# Side-chain changes in a minibinder against phosphoribosyl-AMP cyclohydrolase

Target, phosphoribosyl-AMP cyclohydrolase: MTRRPSNLDPAIAARLKRDEHGLFPAVAQQYDTGEVLMVGWMDDEALHRTLTTGRCTYWSRSRQEYWVKGETSGHQQWVKSVALDCDGDTVLVKVDQIGAACHTGDRTCFDAGQLPAVVGEPPTPVGAGERQPASGTADAAP

Starting minibinder: SEEEIRELKRKIAILKKIEAKYERMLGELYKMIRALEASGDDSPETKKKIAKLKKKDKKVYKAEGKAEKELDKLYERLHALEAQ

A model of the two together, with the target as the first chain:
């Protein structure tokens, strides 16, 4: 399989792990609030453009073309920093997102899609007054 | 079929024009909102105008998103047929 042409720095390209289509996910995060805005897809050239233009650039899997978020609509993503994850298969792009990132009108693409998850908590350390569930004693008192 | 492929391409071309129209409308709304916010005018009249423009921006953005999702479906179907 021949990858699309790219001007990406070979030293960076050597660190990437790509799927069978030459792609990897890119997480867009608001640089100051830390909110995760959306996930898009990149190839080497999309990453190169993101690194070199100040504009976050993605690859559209459905249209098979590059696109710059908000270039016409004004819902732009201005690059503040870019990092690879530890095994090089995901990119984190910290951006300044102008307006809503999502076509739902929401700030993020995750705002409307909450799932009913059981909230987890860490266990209480042993010896810190923990209750023993097998005791059968109700602890509703004080 | 070649007839189904031709019909998909026609639908895609129409929806791309609609999507482009929505993107241009959003660009104009963005420019107007940015100009009012940068003016420093905090009057109630200006705040009301900004709110009205933002409401329209949200509606147009949702319409563009629907067109974009439909385009994605058509491209996926087209690519599947062309791979046969």
């Amino acid at each position: 399989m021949t990858r699309r042409p790219s001007n990406l720095d070979p030293a960076i390209a050597a660190r990437l792990k790509r799927d069978e289509h030459g792609l990897f996910p890119a997480v867009a995060q608001q640089y100051d609030t830390g909110e995760v805005l959306m996930v898009g897809w990149m190839d080497d050239e999309a990453l190169h453009r993101t690194l070199t233009t100040g504009r976050c650039t993605y690859w559209s899997r459905s249209r098979q073309e590059y696109w710059v978020k908000g270039e016409t609509s004004g819902h732009q993503q201005w690059v503040k920093s870019v990092a690879l994850d530890c095994d090089g298969d995901t990119v984190l792009v910290k951006v300044d997102q102008i307006g809503a990132a999502c076509h739902t009108g929401d700030r993020t693409c995750f705002d409307a899609g909450q799932l009913p998850a059981v909230v987890g908590e860490p266990p209480t350390p042993v010896g810190a007054g923990e209750r023993q569930p097998a005791s059968g004693t109700a602890d509703a008192a004080p | 079929s070649e007839e189904e492929i031709r019909e998909l391409k026609r639908k895609i071309a129409i929806l791309k024009k609609i999507e482009a129209k929505y993107e241009r409308m959003l660009g104009e709304l963005y420019k107007m909102i940015r100009a009012l916010e940068a003016s420093g005018d905090d009057s109630p009249e200006t705040k009301k105008k900004i709110a009205k423009l933002k409401k329209k921006d949200k509606k147009v953005y949702k319409a563009e998103g629907k067109a974009e999702k439909e385009l994605d479906k058509l491209y996926e179907r087209l690519h599947a047929l062309e791979a046969q």

All structures and outcomes here were computed by a structure prediction model, and none was tested experimentally.

## Tyr30Leu

Tyr30Leu improved predicted affinity for the target, and this mutant became the parent. On the binder's first helix, Tyr30 had rested against target Gly74 and Ile98. Leucine kept both contacts and added target His75, suggesting that a compact aliphatic side chain fitted this patch better than a long ring. Binder Arg34 also reached target Ile98, while binder Tyr61 gained contact with target Gly105 and lost a hydrogen bond to the backbone of target Ala101.

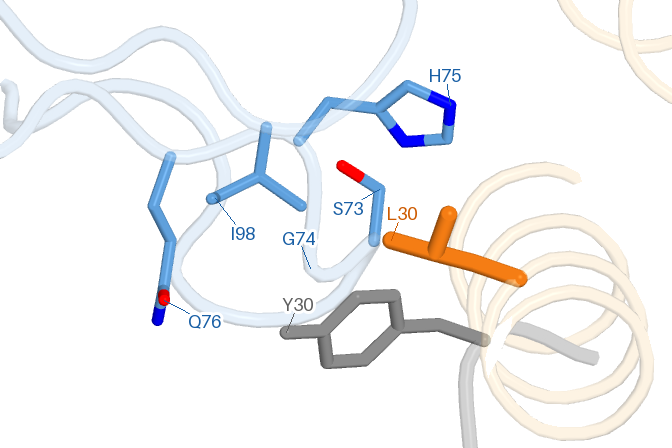
Tyr30Leu, with the old side chain in gray, the new one in orange, and target Ser73, Gly74, His75, Gln76 and Ile98 in blue. In every panel, a dashed line is a polar contact in that particular model; the discussion ignores those that don't recur across predictions.

## Leu26Phe/Arg34Glu

According to the model, Leu26Phe/Arg34Glu probably lowered affinity by a wide margin, and the parent was kept. Both positions lay on the first helix, with Leu26 against target Ser73 and His75 and Arg34 against target Ile98. The mutant could not be placed reliably on the target. The ring may have crowded the target loop, or glutamate may have been a poor substitute for arginine's long side chain, but the changes were not tested separately.

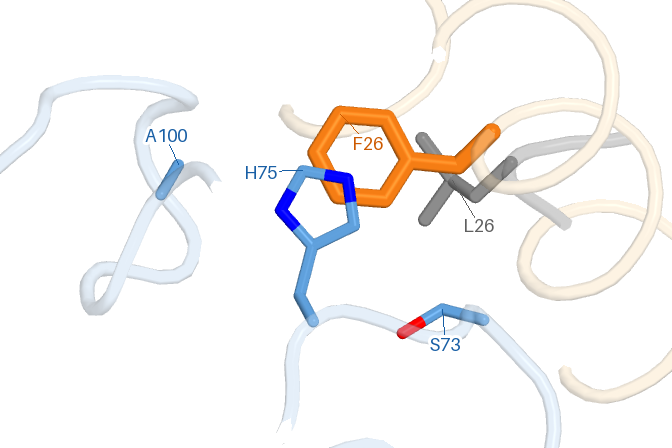
Leu26Phe beside target Ser73, His75 and Ala100.

## Glu68Tyr/Tyr75Arg

Relative to the parent, Glu68Tyr/Tyr75Arg made the modelled interaction weaker and was dropped. On the second helix, Glu68 had hydrogen-bonded to target His103, whereas tyrosine lay against His103 and Arg63 of the target without that bond. Binder Arg75 still touched target Arg63, as Tyr75 had, but brought two positive charges together. Binder His79 also lost contact with target Gln64, although binder Glu23 gained a hydrogen bond to the backbone of target Ser73. Either charge repulsion or bulk at position 68 could have caused the decline.

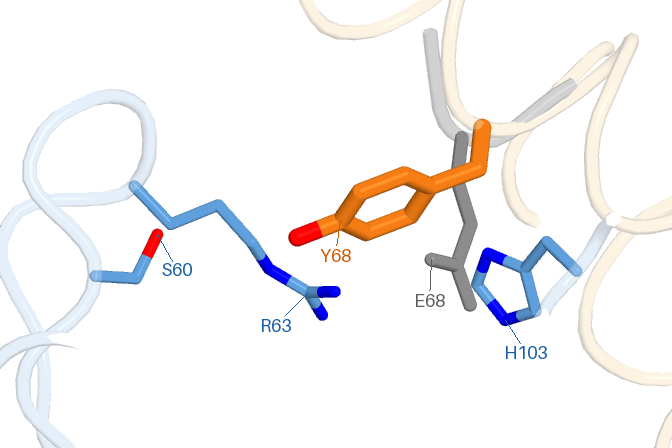
Glu68Tyr with target Ser60, Arg63 and His103.

## Ala20Asn

Consider Ala20Asn, which tended to leave predicted binding alone and was not carried forward. Neither alanine nor asparagine made a persistent target contact from this first-helix position, so the added amide apparently had no partner across the interface.

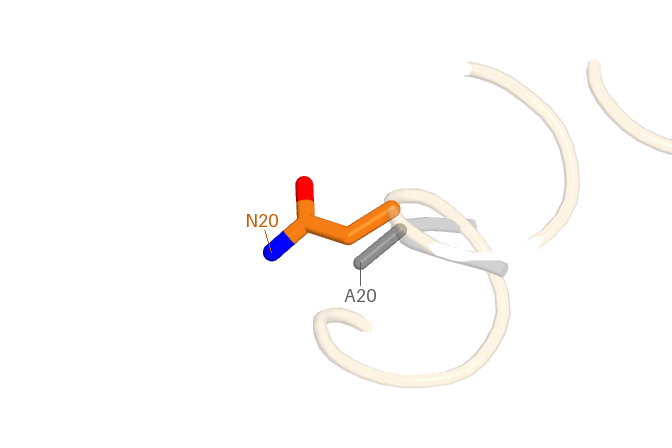
Ala20Asn, with no target residue near enough to be drawn.

## His79Tyr

His79Tyr left predicted affinity roughly as it was, and the parent kept histidine. Near the end of the second helix, His79 had touched target Gln64. Tyrosine preserved that contact, leaned on target Arg63 and hydrogen-bonded to its backbone. The contacts did not explain why these additions brought no benefit.

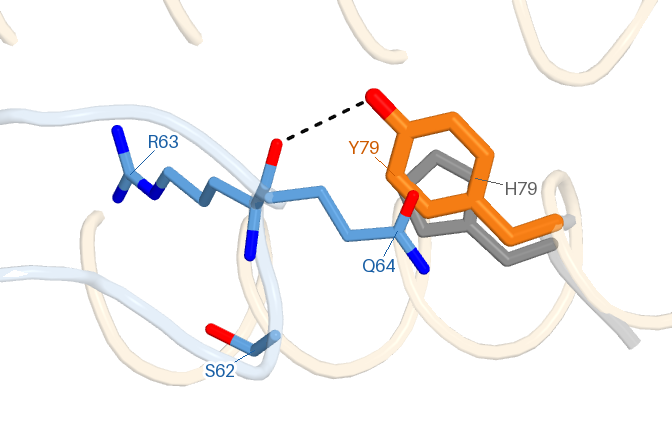
His79Tyr with target Ser62, Arg63 and Gln64.

## Gly65Thr/His79Gln

The model indicated that Gly65Thr/His79Gln probably reduced affinity sharply, so neither change was kept. In the parent's second helix, Gly65 had grazed target His103 and His79 had met target Gln64. The mutant had no dependable bound arrangement. Since position 79 had tolerated tyrosine, a branched threonine crowding target His103 seemed the likelier cause, although glutamine could not be cleared.

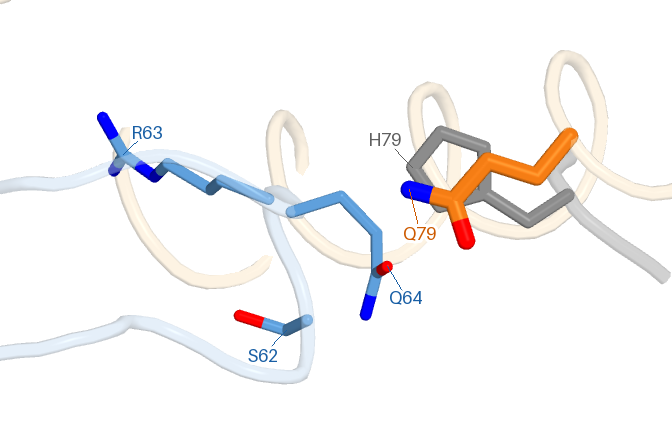
His79Gln near target Ser62, Arg63 and Gln64.

## Asp57Arg/Glu68Lys

Compared with the parent, Asp57Arg/Glu68Lys made the computed interaction much weaker and was set aside. Each of these second-helix carboxylates had hydrogen-bonded to a target histidine, Asp57 to His75 and Glu68 to His103. With both replaced, the model could not settle on a placement. Arginine and lysine cannot accept hydrogen bonds as carboxylates do, and their positive charge may also have suited poorly a target surface bearing Arg63 and Lys69.

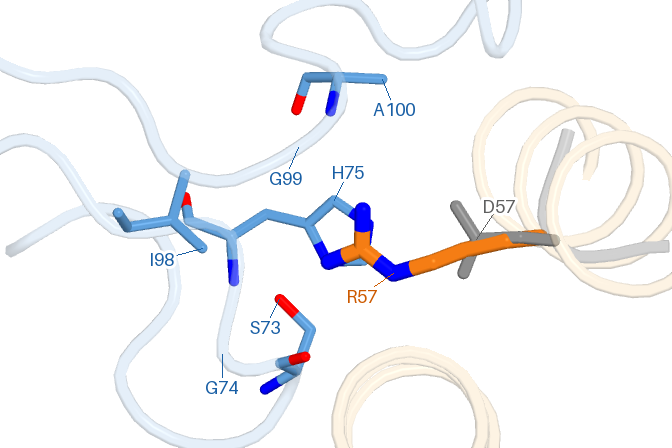
Asp57Arg overlaid on the parent's pose, with target Ser73, Gly74, His75, Ile98, Gly99 and Ala100.

## Tyr61Lys

Next came Tyr61Lys, which tended to worsen predicted binding and was not retained. From the second helix, Tyr61 had hydrogen-bonded to target Lys69 and nestled among target His75, Ala100, Cys102, His103 and Gly105. Lysine held on to Ala100, His103 and Gly105, but replaced the hydrogen bond with a like charge near target Lys69.

Binder Leu26 and Leu30 also lost target His75, and binder Arg34 lost target Ile98. New hydrogen bonds from binder Glu23 to target Ser73 did not make up the difference. The broad aromatic ring therefore seemed to support packing beyond its own contacts.

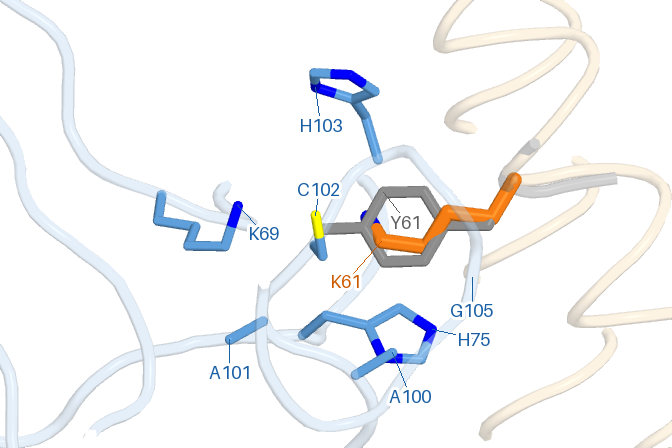
Tyr61Lys among target Lys69, His75, Ala100, Ala101, Cys102, His103 and Gly105.

## Gly27Val

Gly27Val weakened predicted affinity, and the parent kept glycine. This first-helix residue had only brushed target Thr72 and Ser73. Valine made firmer contact with Ser73, and binder Glu23 gained a hydrogen bond to target Thr72. These gains did not account for the result, though a beta-branched side chain may have been awkward where the helix ran close to the target loop.

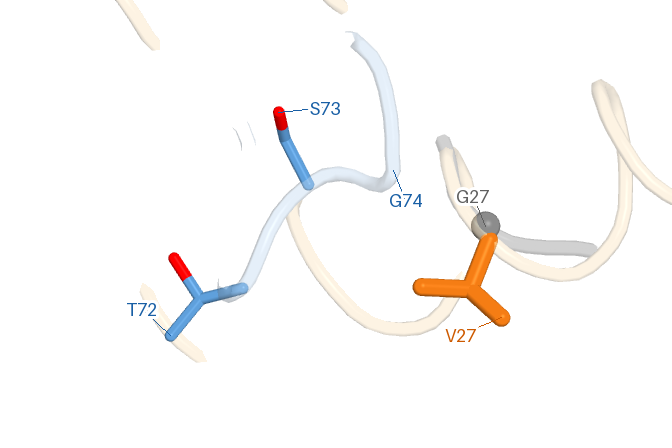
Gly27Val facing target Thr72, Ser73 and Gly74.

## Glu23Ile

Per the model, Glu23Ile probably lowered affinity greatly, and it was discarded. On the first helix, Glu23 had lain against target Thr72, and isoleucine touched both Thr72 and Ser73, so lost contact was not the explanation. Glutamate had hydrogen-bonded to these target residues in several other mutants, hinting that their hydroxyl and backbone groups preferred a polar neighbor.

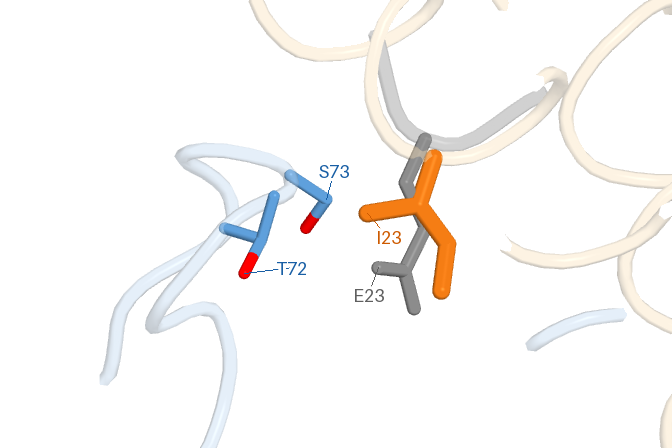
Glu23Ile beside target Thr72 and Ser73.

## Arg24Glu/Glu68Ser

Relative to the parent, Arg24Glu/Glu68Ser made the predicted interaction stronger, and both changes joined Tyr30Leu in the new parent. Position 24, on the first helix, only skimmed target Thr72 before and after. On the second helix, position 68 gave up its hydrogen bond and packing with target His103 for a backbone hydrogen bond with target Arg63.

A small residue may have fitted best here, consistent with the poorer results for mutants carrying tyrosine or lysine. The charge reversal at position 24 could also have helped near the target's basic residues, so neither change could be credited alone.

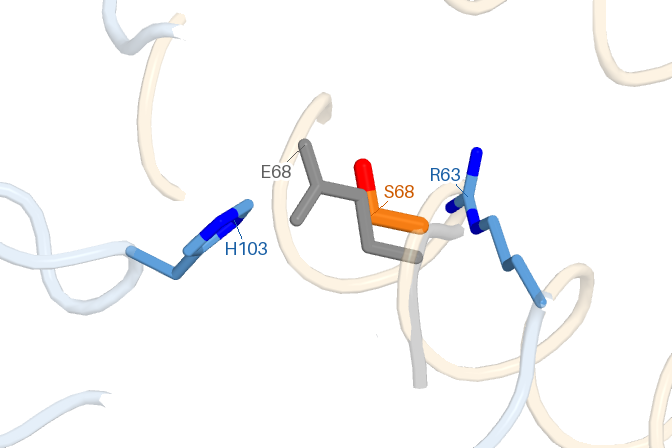
Glu68Ser with target Arg63 and His103.

## Asp57Glu

Consider Asp57Glu, which tended to improve modelled binding and was added to the parent. Glutamate preserved the hydrogen bond from this second-helix position to target His75, while binder Leu26 lost its contacts with target Ser73 and His75. No new contact explained the gain. The extra methylene may have let the carboxylate reach the histidine more comfortably, and glutamate generally favors helices more than aspartate does.

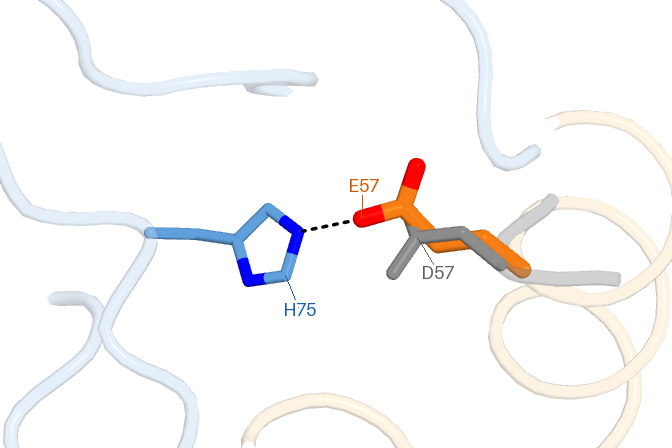
Asp57Glu beside target His75.

## Lys21Met

Lys21Met left computed affinity essentially unchanged and was not adopted. Neither side chain engaged the target consistently from this spot on the first helix, which may be why removing the charge mattered little. Binder Glu23 picked up a hydrogen bond to the backbone of target Ser73, to no evident advantage.

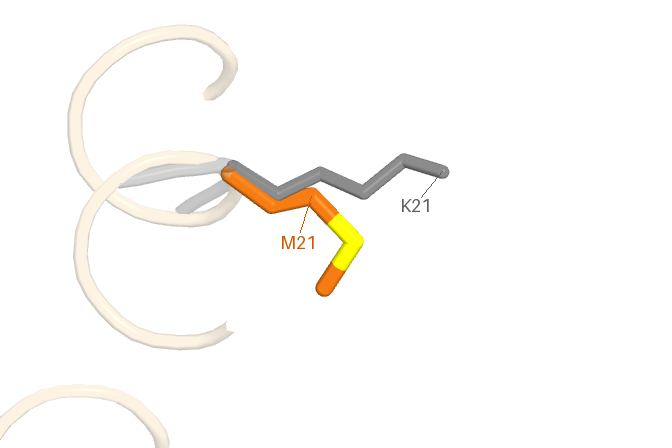
Lys21Met, with no target residue within drawing range.

## Lys62Ser/Gly65Ala

By the model's estimate, Lys62Ser/Gly65Ala probably lowered affinity, and the parent stood. On the second helix, Lys62 had rested on target Thr104, a contact that the shorter serine did not maintain. Ala65, like glycine, hardly met target His103.

Binder Tyr61 also changed partners. It lost hydrogen bonds to target Lys69 and the Ala100 backbone, along with its contact with Cys102, and instead hydrogen-bonded to target His75 and touched Thr104. This rearrangement may have been costly, but either change could have prompted it.

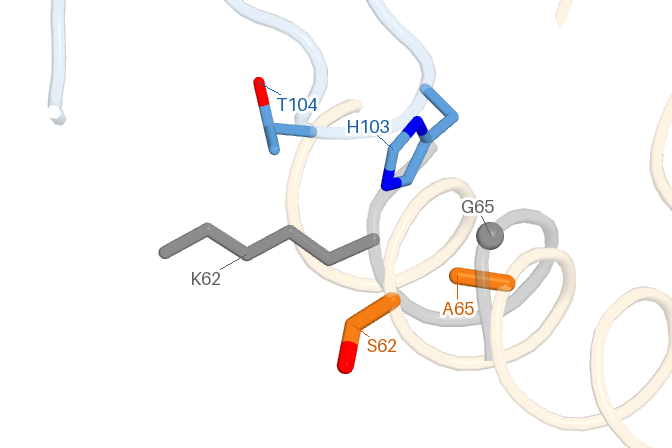
Lys62Ser/Gly65Ala with target His103 and Thr104.

## Asp72Ile

Against the parent, Asp72Ile made the predicted interaction far weaker and was rejected. From the second helix, Asp72 had touched and hydrogen-bonded to target Ser62 and formed a salt bridge with target Arg63. The model found no convincing complex for the mutant. Isoleucine can supply neither polar interaction, so this single change pointed to the carboxylate as an anchor.

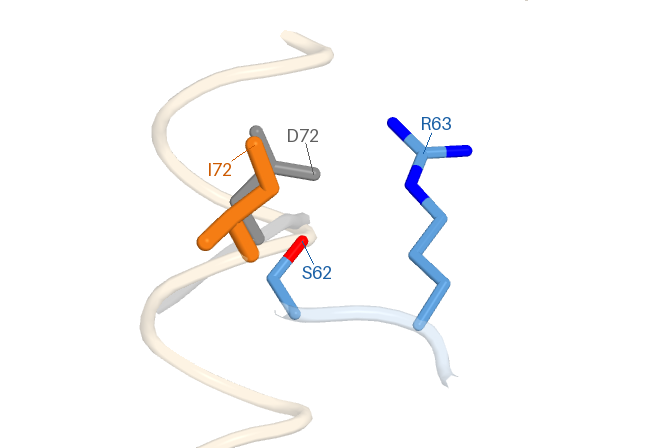
Asp72Ile overlaid on the parent's pose, with target Ser62 and Arg63.

## Leu30Tyr/Lys54Glu

Take Leu30Tyr/Lys54Glu, which tended to worsen predicted binding severely and was not kept. The restored first-helix tyrosine touched target His75 and Ile98 but lacked leucine's contact with Gly74. Position 54, on the second helix, had no lasting target contact in either form.

Elsewhere, binder Arg34 lost target Ile98, binder Lys58 lost target Gly105, and binder Tyr61 switched its hydrogen bond from target Lys69 to His75. The result agreed with the earlier preference for leucine, although the charge reversal at position 54 may have contributed.

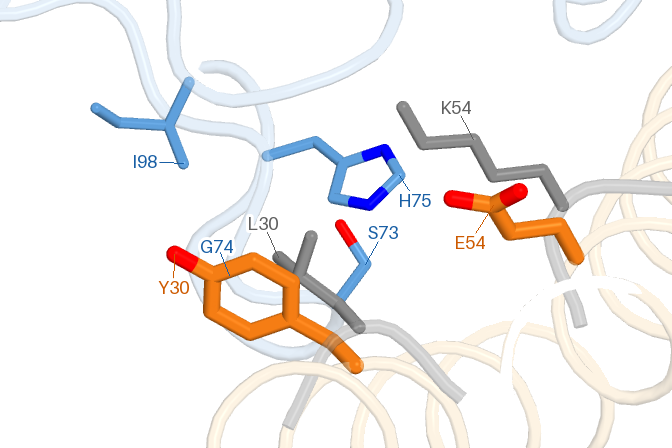
Leu30Tyr/Lys54Glu with target Ser73, Gly74, His75 and Ile98.

## Glu24Leu

Glu24Leu left expected affinity about where it was, so glutamate stayed. Leucine settled against target Thr72, which glutamate had only grazed from the first helix. Negative charge at position 24 thus seemed dispensable, and the earlier gain from Arg24Glu/Glu68Ser may have come from serine or from removing arginine.

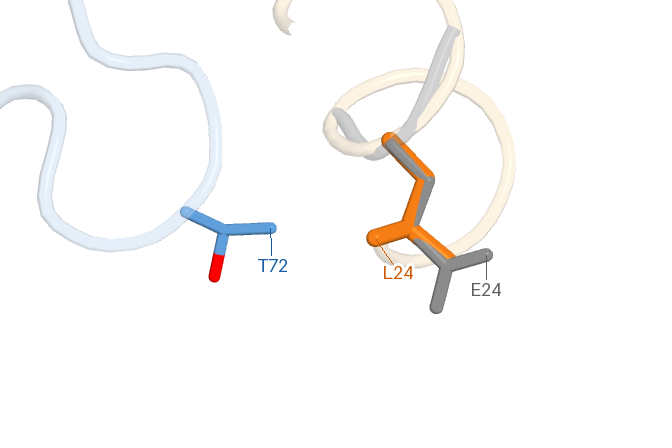
Glu24Leu next to target Thr72.

## Lys69Gln

Per the model, Lys69Gln probably did not alter affinity, and the parent was retained. The binder's Lys69 sat on the second helix without a stable target contact, and glutamine found none either, suggesting that the position contributed little to the interface.

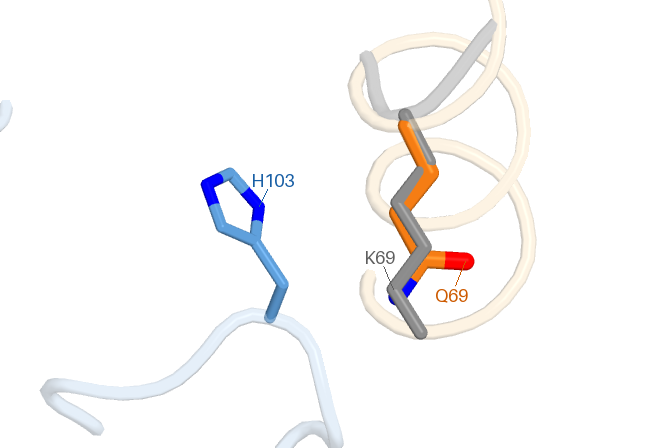
Binder Lys69Gln with target His103.

## The final design

The best design carried Arg24Glu/Tyr30Leu/Asp57Glu/Glu68Ser. It was predicted to bind far better than the starting minibinder, and its interface was modelled with confidence.

Final sequence: SEEEIRELKRKIAILKKIEAKYEEMLGELLKMIRALEASGDDSPETKKKIAKLKKKEKKVYKAEGKASKELDKLYERLHALEAQ

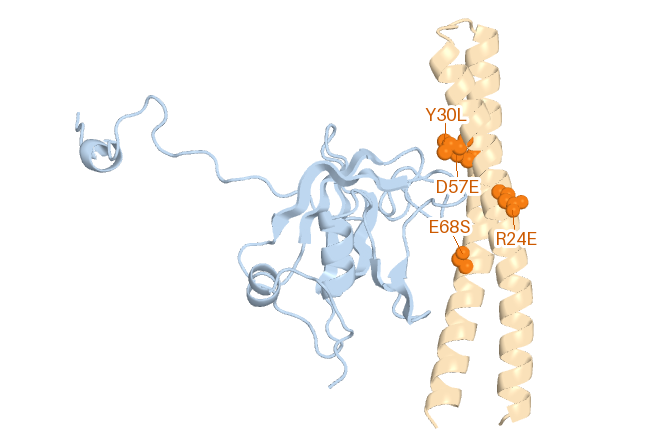
The whole final complex, with the target in pale blue, the binder in pale orange and the Arg24Glu/Tyr30Leu/Asp57Glu/Glu68Ser side chains as orange spheres.

## What the target wanted from a binder

At this site, made mostly of loops, the predictions favored tyrosine at binder position 61. Its ring lay among target His75, Ala100, Cys102, His103 and Gly105, with hydrogen bonds to target Lys69 and the Ala100 backbone. Leucine was preferred to tyrosine at binder position 30, against target Gly74, His75 and Ile98. Long basic side chains surrounded this core: binder Arg34 met target Ile98, binder Lys62 met target Thr104, and binder Lys58 formed a salt bridge with target Asp106, though none was tested alone.

The predictions also favored acidic binder residues opposite polar and basic target groups: Asp72 at Ser62 and Arg63, Glu57 at His75, and Glu23 at Thr72. Binder Glu19, never varied, formed another salt bridge with target Arg63. Small residues fared best at binder position 27 and, on the evidence of paired changes only, at 65 and 68.

The changes to avoid, by these predictions, were isoleucine in place of the acids at binder positions 23 and 72, valine at 27, and lysine at 61. Paired changes also cast doubt on positive charge at 57, 68 and 75, and on Leu26Phe/Arg34Glu. The single changes tried at binder positions 20, 21, 24, 69 and 79 made little predicted difference, even when they added contacts.